# A nanobody against an ArnR1-like winged-helix protein

The target is an ArnR1-like winged helix-turn-helix domain-containing protein from Capnocytophaga, possibly just one domain of it.

Target sequence: MLLEEKIYLLQLIRDVNKGEEVSIPSIDRRIIRKYPEIIYQGKLKMYLSDLEEEGYLAFVDAITLQLTQKGKDCLTLYKPQQE

Starting nanobody: QVQLQESGGGLVQPGGSLRLSCAASGFTSSIKVMRWYRQAPGEEREFVAFIIVSDDSTNYADSVKGRFTISRDNGKNTLYLQMNSLKPEDTAVYFCVARFSWLSESWGQGTQVTVSS

Backbone model:
Amino acid sequence: MLLEEKIYLLQLIRDVNKGEEVSIPSIDRRIIRKYPEIIYQGKLKMYLSDLEEEGYLAFVDAITLQLTQKGKDCLTLYKPQQE
Amino acid sequence: QVQLQESGGGLVQPGGSLRLSCAASGFTSSIKVMRWYRQAPGEEREFVAFIIVSDDSTNYADSVKGRFTISRDNGKNTLYLQMNSLKPEDTAVYFCVARFSWLSESWGQGTQVTVSS
């Protein structure tokens, strides 16, 4: 998973309901538009599971995500332009 | 691989308090999220609260916000639910749940809470 894909997924989850109890169906269409291979090659659950193991999010049930404080901090610290 | 045992349920008057405990044993390092659910007779199970193990962030059902507090005991793998200002509507069997992944979770057997005068 590329850094830009990781940041996009975390930003997308944050932008839906402030990263609280975000359903995977609620974000699928936006992922298809930006990174269609993530959906069409069946990579989404693998990428989300990797993010959970790294501590950026949690599966609160089989299809519902919660952004962790580490995930929120990652987005706050990520500045593509400094200065 | 993870066993959950709830305790602390009982009979209490309206406005009273109870503290539920859930002791986790086995391969507890795999737990990502812990949750409380409840179920009254003839009703579907209702989400109560969850805590994310990695950062202790919490969330609550609207019906219990401000009255219930979910927490964990450092070093004992014990989940708590402090229940204050109890109402008859809180009468239910309360279940502890540990989640390991998007596919995998374990449930306790439940503890009865009865709020009645």

Residues are numbered sequentially along each chain, not by an antibody scheme. The target's site centres on a strand running from A58 to D61, with Q66 on another strand. Around them lie helical K45, E52, E53 and Q69, and loop residues E21, A62 and T68.

All structures, and the effects of all substitutions, were inferred by computation rather than measured. Each mutant was built on the best design so far, the working design, and compared with it.

## The central strand and its flanks

Applied to the starting nanobody, R35K in CDR1 with N59T in CDR2 was predicted to favor binding. Binder R35 had lain against target V60 and hydrogen-bonded to its backbone; the slimmer lysine kept the bond without the packing. Binder T59 rested against target E21, to which the asparagine had hydrogen-bonded. These contacts do not explain the gain, but both substitutions entered the working design.

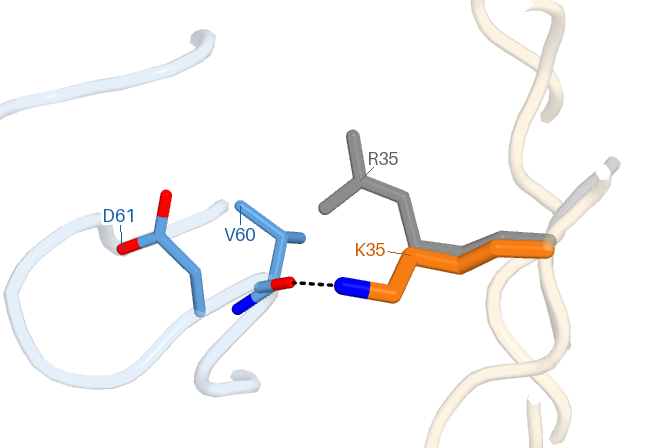
R35K beside target V60 and D61, with the old side chain gray, the new one orange and target residues blue. The close-ups each come from a single predicted structure, whose polar contacts are dashed; the discussion ignores those that don't recur across predictions.

Under K32E in CDR1 and F100M in CDR3, predicted binding was far worse. Binder K32 had lain against target E52 and formed a salt bridge with E53, whereas F100 only grazed E52. The mutant could not be placed reliably. A carboxylate facing two glutamates is the likelier culprit, though it was not tested alone.

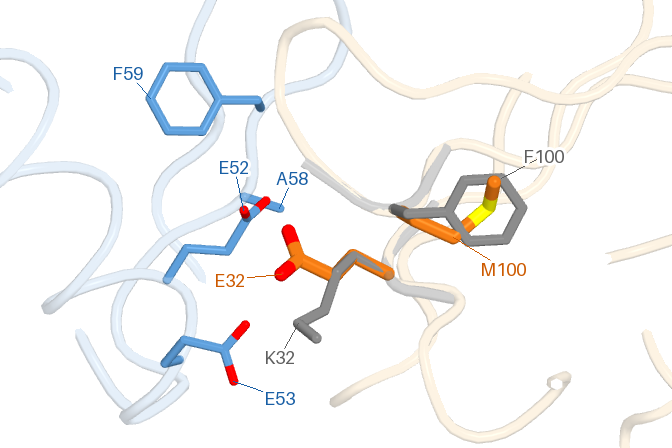
K32E and F100M overlaid on the earlier pose, near target E52, E53, A58 and F59.

No appreciable effect on affinity was expected from F100I with W102Y, both in CDR3. Isoleucine brushed target E52 as phenylalanine had. Binder Y102 kept the tryptophan's packing against target K45 and F59 and also reached S49, so a smaller aromatic seemed able to cover this surface. Neither substitution was kept.

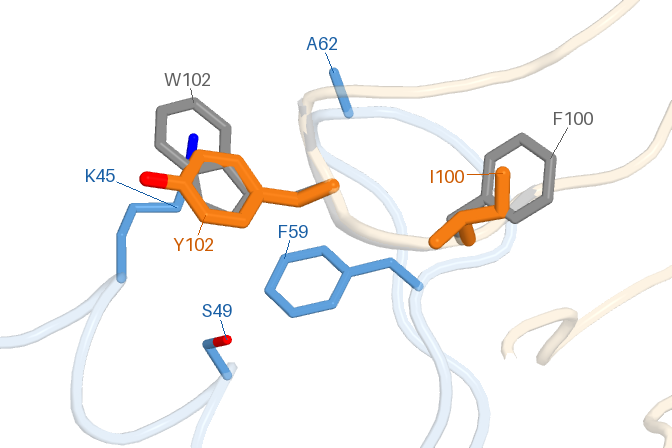
W102Y and F100I, with target K45, S49, F59 and A62.

Applied to the working design, D55N in CDR2 with R99W in CDR3 strongly disfavored predicted binding. Binder D55 had met target Q69 and hydrogen-bonded to its backbone. Binder R99 had bonded to the backbone of target F59 while lying along V60 and D61. No dependable complex emerged, perhaps because a rigid indole cannot reach along the strand as arginine does, though D55 lost its charge at the same time.

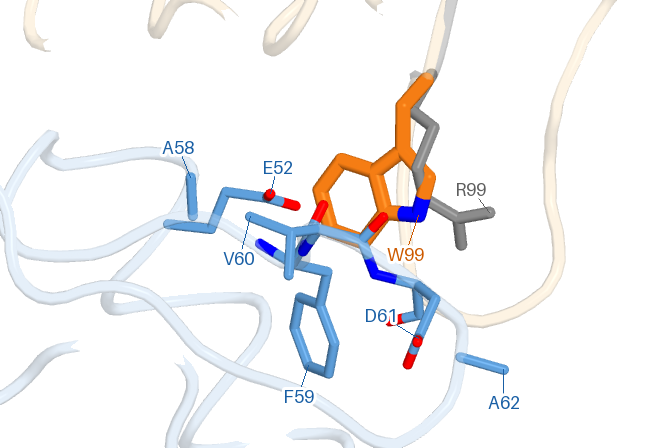
R99W overlaid on the earlier pose, beside target F59, V60, D61 and A62.

## Around target V60 and Q66

With V33L in CDR1 and S54Y in CDR2, modelled binding was better. Binder L33 sat against target V60 as valine had, its longer side chain perhaps fitting more snugly. Where S54 had only skimmed target T68, the tyrosine lay across G55, T68 and K70 and hydrogen-bonded to K70. Binder D55 also gained contact with T68. Both substitutions were carried forward.

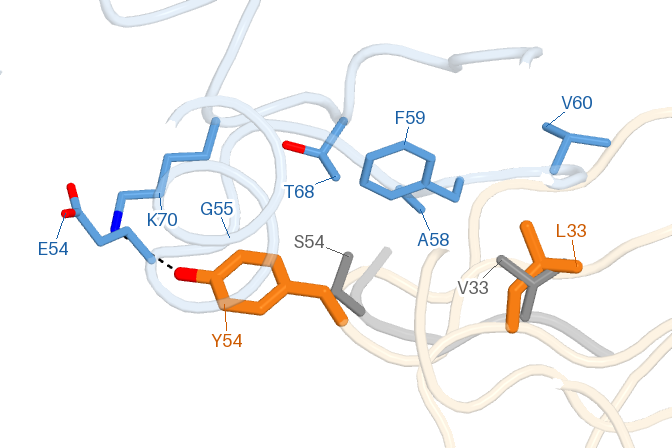
S54Y and V33L, with target G55, V60, T68 and K70.

The expected effect of K35R with F50N in CDR2 was severely detrimental. Binder K35 had bonded to the target V60 backbone, and F50 had covered target E21, V60 and Q66; the mutant had no convincing pose. Arginine had been accommodated at 35 in the starting nanobody, so I suspect the exchange of a broad hydrophobic ring for a small polar amide.

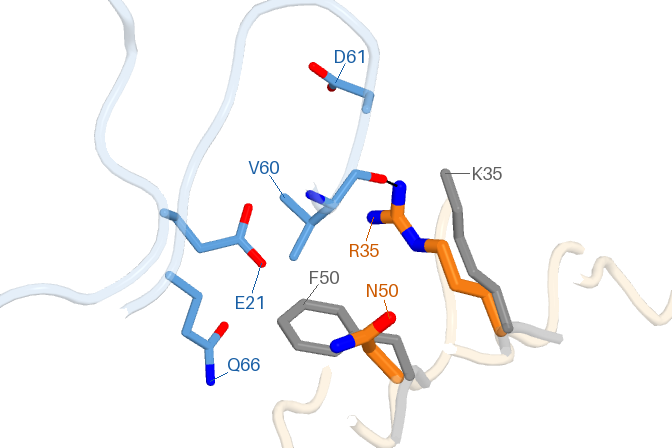
K35R and F50N, with target E21, V60, D61 and Q66.

F50I combined with W102E was predicted to disfavor binding heavily. It removed the binder's aromatic rings from both the target's V60–Q66 surface and its K45–F59 patch, and the docking became uncertain. Isoleucine is hydrophobic but lacks a flat face. Glutamate might have paired with target K45, but would cover F59 poorly and add charge near D61.

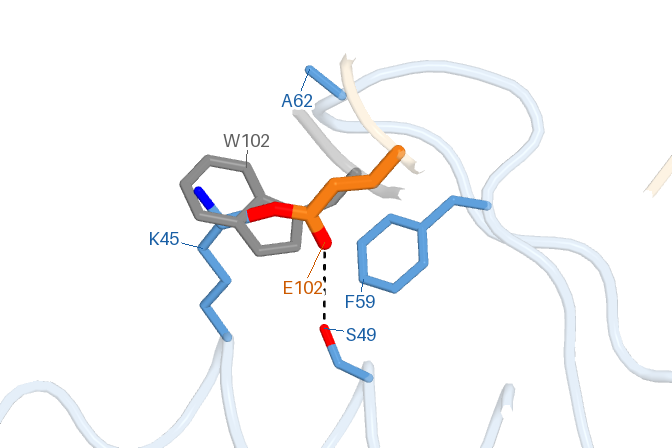
W102E among target K45, S49, F59 and A62.

Under K32H and K35A, computed binding was much worse, and no pose could be trusted. Histidine is shorter than lysine and mostly neutral, a poor partner for target E53, while alanine has no side-chain donor for the V60 backbone. Either loss could have accounted for the result.

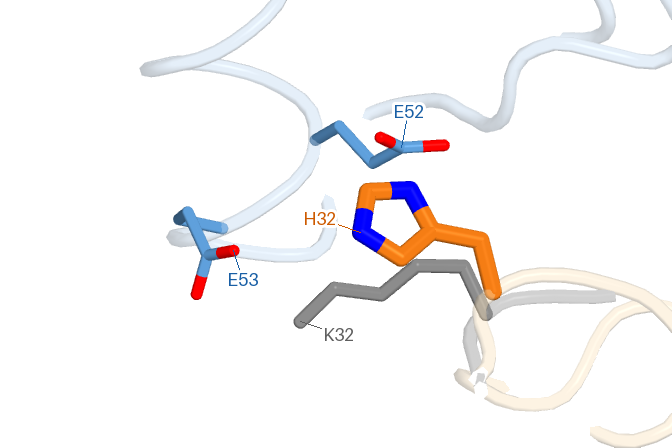
K32H overlaid on the earlier pose, facing target E52 and E53.

A large loss of affinity was expected from I52V in CDR2 with R99H. Binder I52 had nestled against target A58, Q66 and T68, and R99 had at this stage lain along V60 and D61. The mutant found no settled position. Both replacements are shorter, and histidine also gives up most of the positive charge beside target D61.

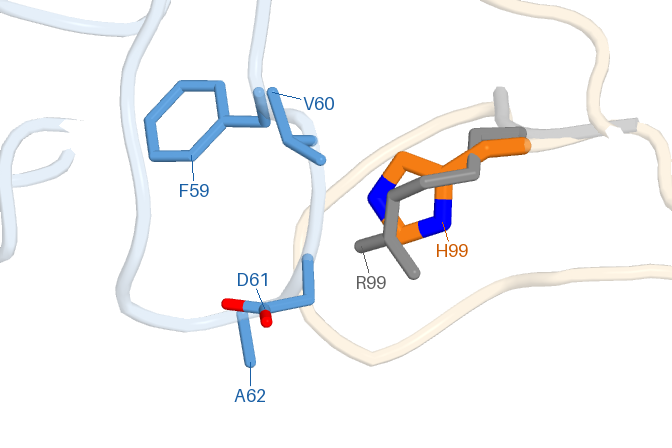
R99H overlaid on the earlier pose, beside target F59, V60, D61 and A62.

## The K45–F59 patch and the CDR2 edge

The reversion Y54S together with W102R favored binding in the prediction. Binder R102 kept the tryptophan's contacts with target K45 and F59, and also reached A62 and hydrogen-bonded to its backbone. That put it close to the like charge of K45, a cost perhaps offset by the new bond and the nearby acidic D61.

Binder S54 gave up the tyrosine's contacts, only skimming target T68, so those contacts were evidently dispensable in this setting. Binder D55 shifted its packing from target T68 to Q69, and R99 gained a bond to the V60 backbone. This mutant became the working design.

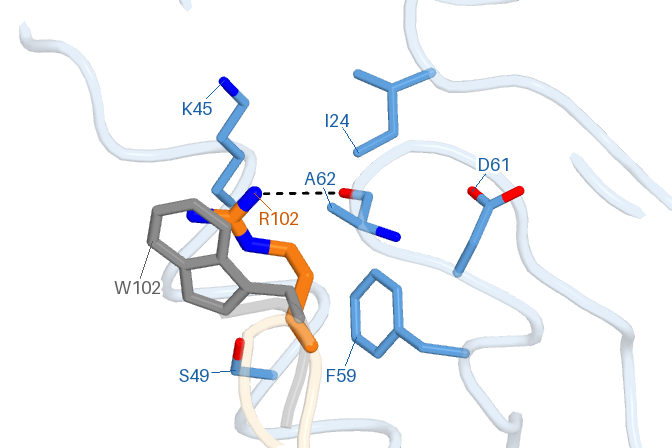
W102R among target K45, F59, D61 and A62.

Under S57G and T59Q, both in CDR2, predicted binding was essentially unaffected. Neither serine nor glycine at binder position 57 made lasting contact. Binder T59 had by now been hydrogen-bonding to target Q66, whereas glutamine merely brushed E20 and Q66, suggesting that this bond contributed little. The pair was not retained.

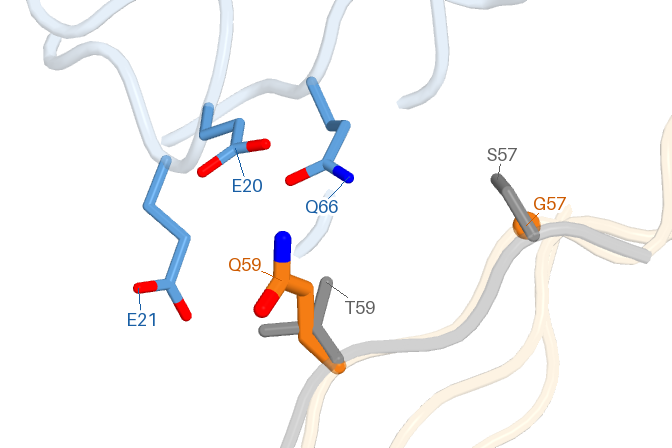
T59Q and S57G, with target E20, E21 and Q66.

The expected effect on affinity of L33F with D55N was strongly detrimental, and the complex was no longer well defined. Binder L33 had rested on target V60, where a phenyl ring may be too bulky. Asparagine at 55 could in principle still bond to the target Q69 backbone, but as a weaker acceptor than aspartate.

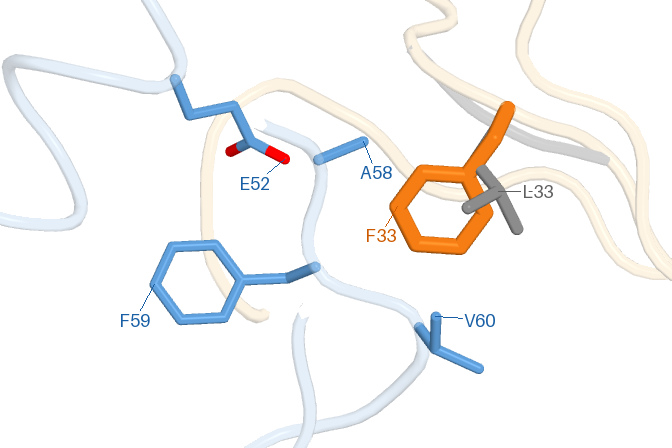
L33F overlaid on the earlier pose, near target A58, F59 and V60.

R99L with the reversion R102W was predicted to disfavor binding sharply. The binder's two arginines had hydrogen-bonded to the target backbone, R99 at F59 and V60 and R102 at A62, and the mutant gave no credible pose. Tryptophan had served at 102 before, which points toward leucine, a side chain with neither charge nor hydrogen-bond donors.

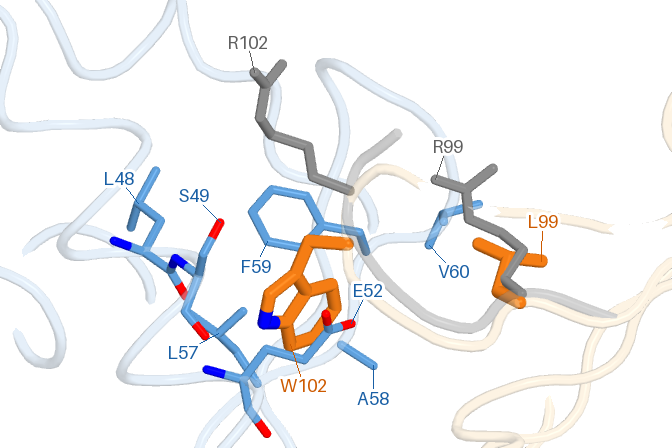
R102W and R99L overlaid on the earlier pose, near target S49, E52, F59 and V60.

Under I52L and L103D in CDR3, modelled binding was far worse, although a pose persisted. Binder L52 kept target Q66 and T68 but lost A58, and binder T59 lost its bond to Q66. Aspartate at 103 grazed target A62 just as leucine had. Isoleucine's branching may suit the pocket better, or the new negative charge may be unwelcome near target D61; these small contact changes hardly explain so large a drop.

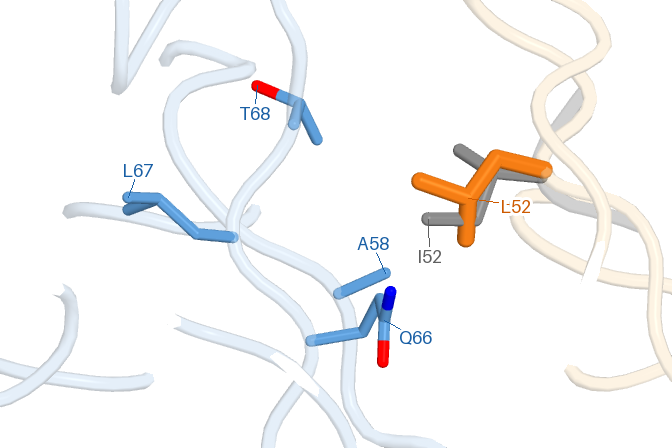
I52L beside target A58, Q66, L67 and T68.

## The strand face and CDR3

A steep fall in affinity was expected from L33F with T59I, which left the binder's placement unresolved. Isoleucine lacks the hydroxyl that binder T59 had offered target Q66, but the glutamine mutant had lost that bond without penalty. Crowding of target V60 by F33 seems more plausible, since both mutants carrying it fared badly.

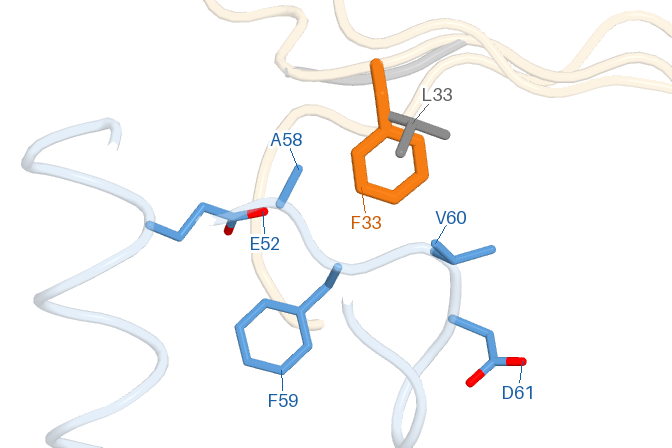
L33F overlaid on the earlier pose, beside target F59, V60 and D61.

I52W with R102K weighed heavily against predicted binding, and no reliable pose was found. Tryptophan probably overfilled the space that binder I52 had occupied against target A58, Q66 and T68. Lysine kept the positive charge near target K45 but lacked the flat guanidinium with which R102 could both cover F59 and bond to A62.

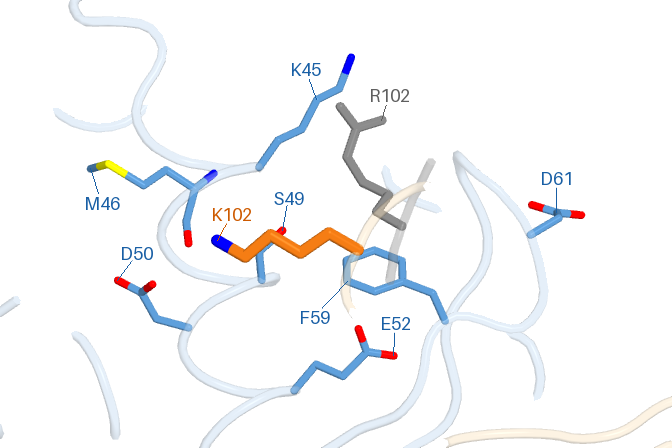
R102K overlaid on the earlier pose, with target K45, S49, F59 and D61.

With R99Y and S101N in CDR3, computed binding was much poorer and the orientation uncertain. Binder S101 had made only glancing contact with target E52, whereas R99 had been bonded to the central strand. A neutral phenol is unlikely to reproduce those bonds or complement target D61, making R99Y the stronger suspect.

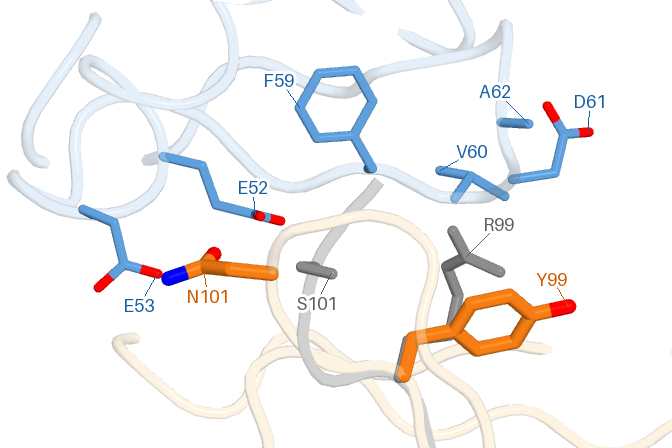
R99Y and S101N overlaid on the earlier pose, near target E52, F59, V60 and D61.

The expected effect of F50L with R102Y was severely detrimental, with no well-supported complex. Tyrosine would give up arginine's bond to target A62, but it had been tolerated at binder position 102 earlier. That suggests leucine could not replace the F50 ring across target E21, V60 and Q66.

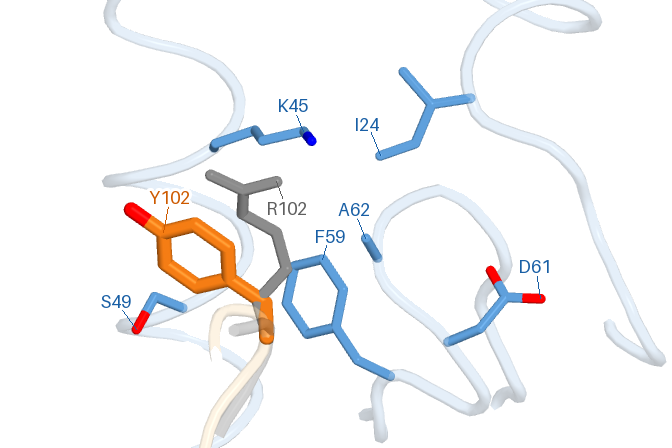
R102Y among target K45, S49, F59 and A62.

R99W with F100K was predicted to disfavor binding strongly. Binder F100 had only brushed target E52 and E53, and lysine might have suited those acids, yet the mutant could not be placed. Losing R99's hold on the target F59 and V60 backbone is the simpler explanation, as every mutant lacking that arginine did poorly.

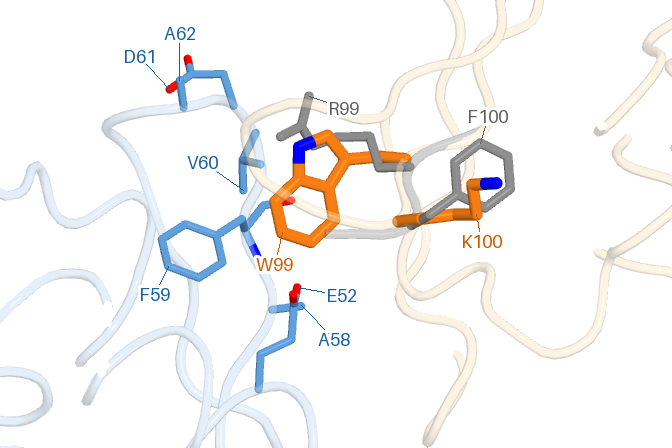
R99W and F100K overlaid on the earlier pose, near target E52, F59, V60 and D61.

## What the target wants

The best design carried V33L, R35K, N59T and W102R. It was predicted to bind far better than the starting nanobody, with a confidently modelled interface.

Final nanobody: QVQLQESGGGLVQPGGSLRLSCAASGFTSSIKLMKWYRQAPGEEREFVAFIIVSDDSTTYADSVKGRFTISRDNGKNTLYLQMNSLKPEDTAVYFCVARFSRLSESWGQGTQVTVSS

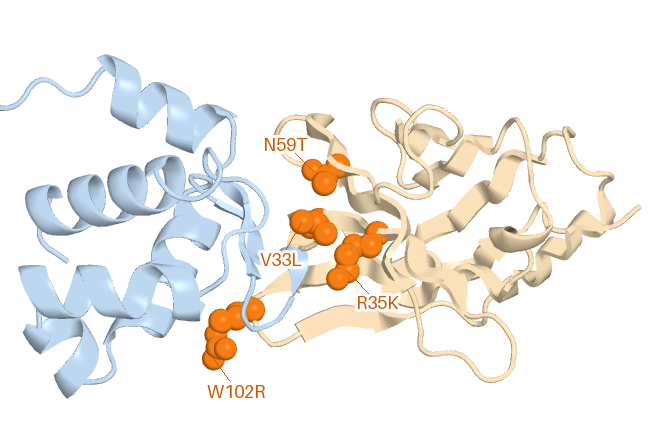
The final complex, with the target pale blue, the binder pale orange and side chains differing from the start as orange spheres.

Substitutions came in pairs, so individual preferences remain inferences. Above all, the predictions favor long, basic side chains that hydrogen-bond to the target backbone: binder K35 to V60, R99 to F59 and V60, and R102 to A62. Position 102 also needs to cover target K45 and F59, which tryptophan and tyrosine managed too. At the flanks, they favor binder K32 opposite target E52 and E53, and D55 against the Q69 backbone.

The favored hydrophobic contacts are particular about shape: binder L33 on target V60, aromatic F50 across E21, V60 and Q66, and I52 against A58, Q66 and T68. Binder positions 54, 57, 59 and 100 appeared more forgiving.

The predictions argue against replacing binder R99 or F50, resizing or reshaping I52, putting phenylalanine at 33, neutralizing K32 or D55, and bringing new acidic side chains toward this largely acidic site.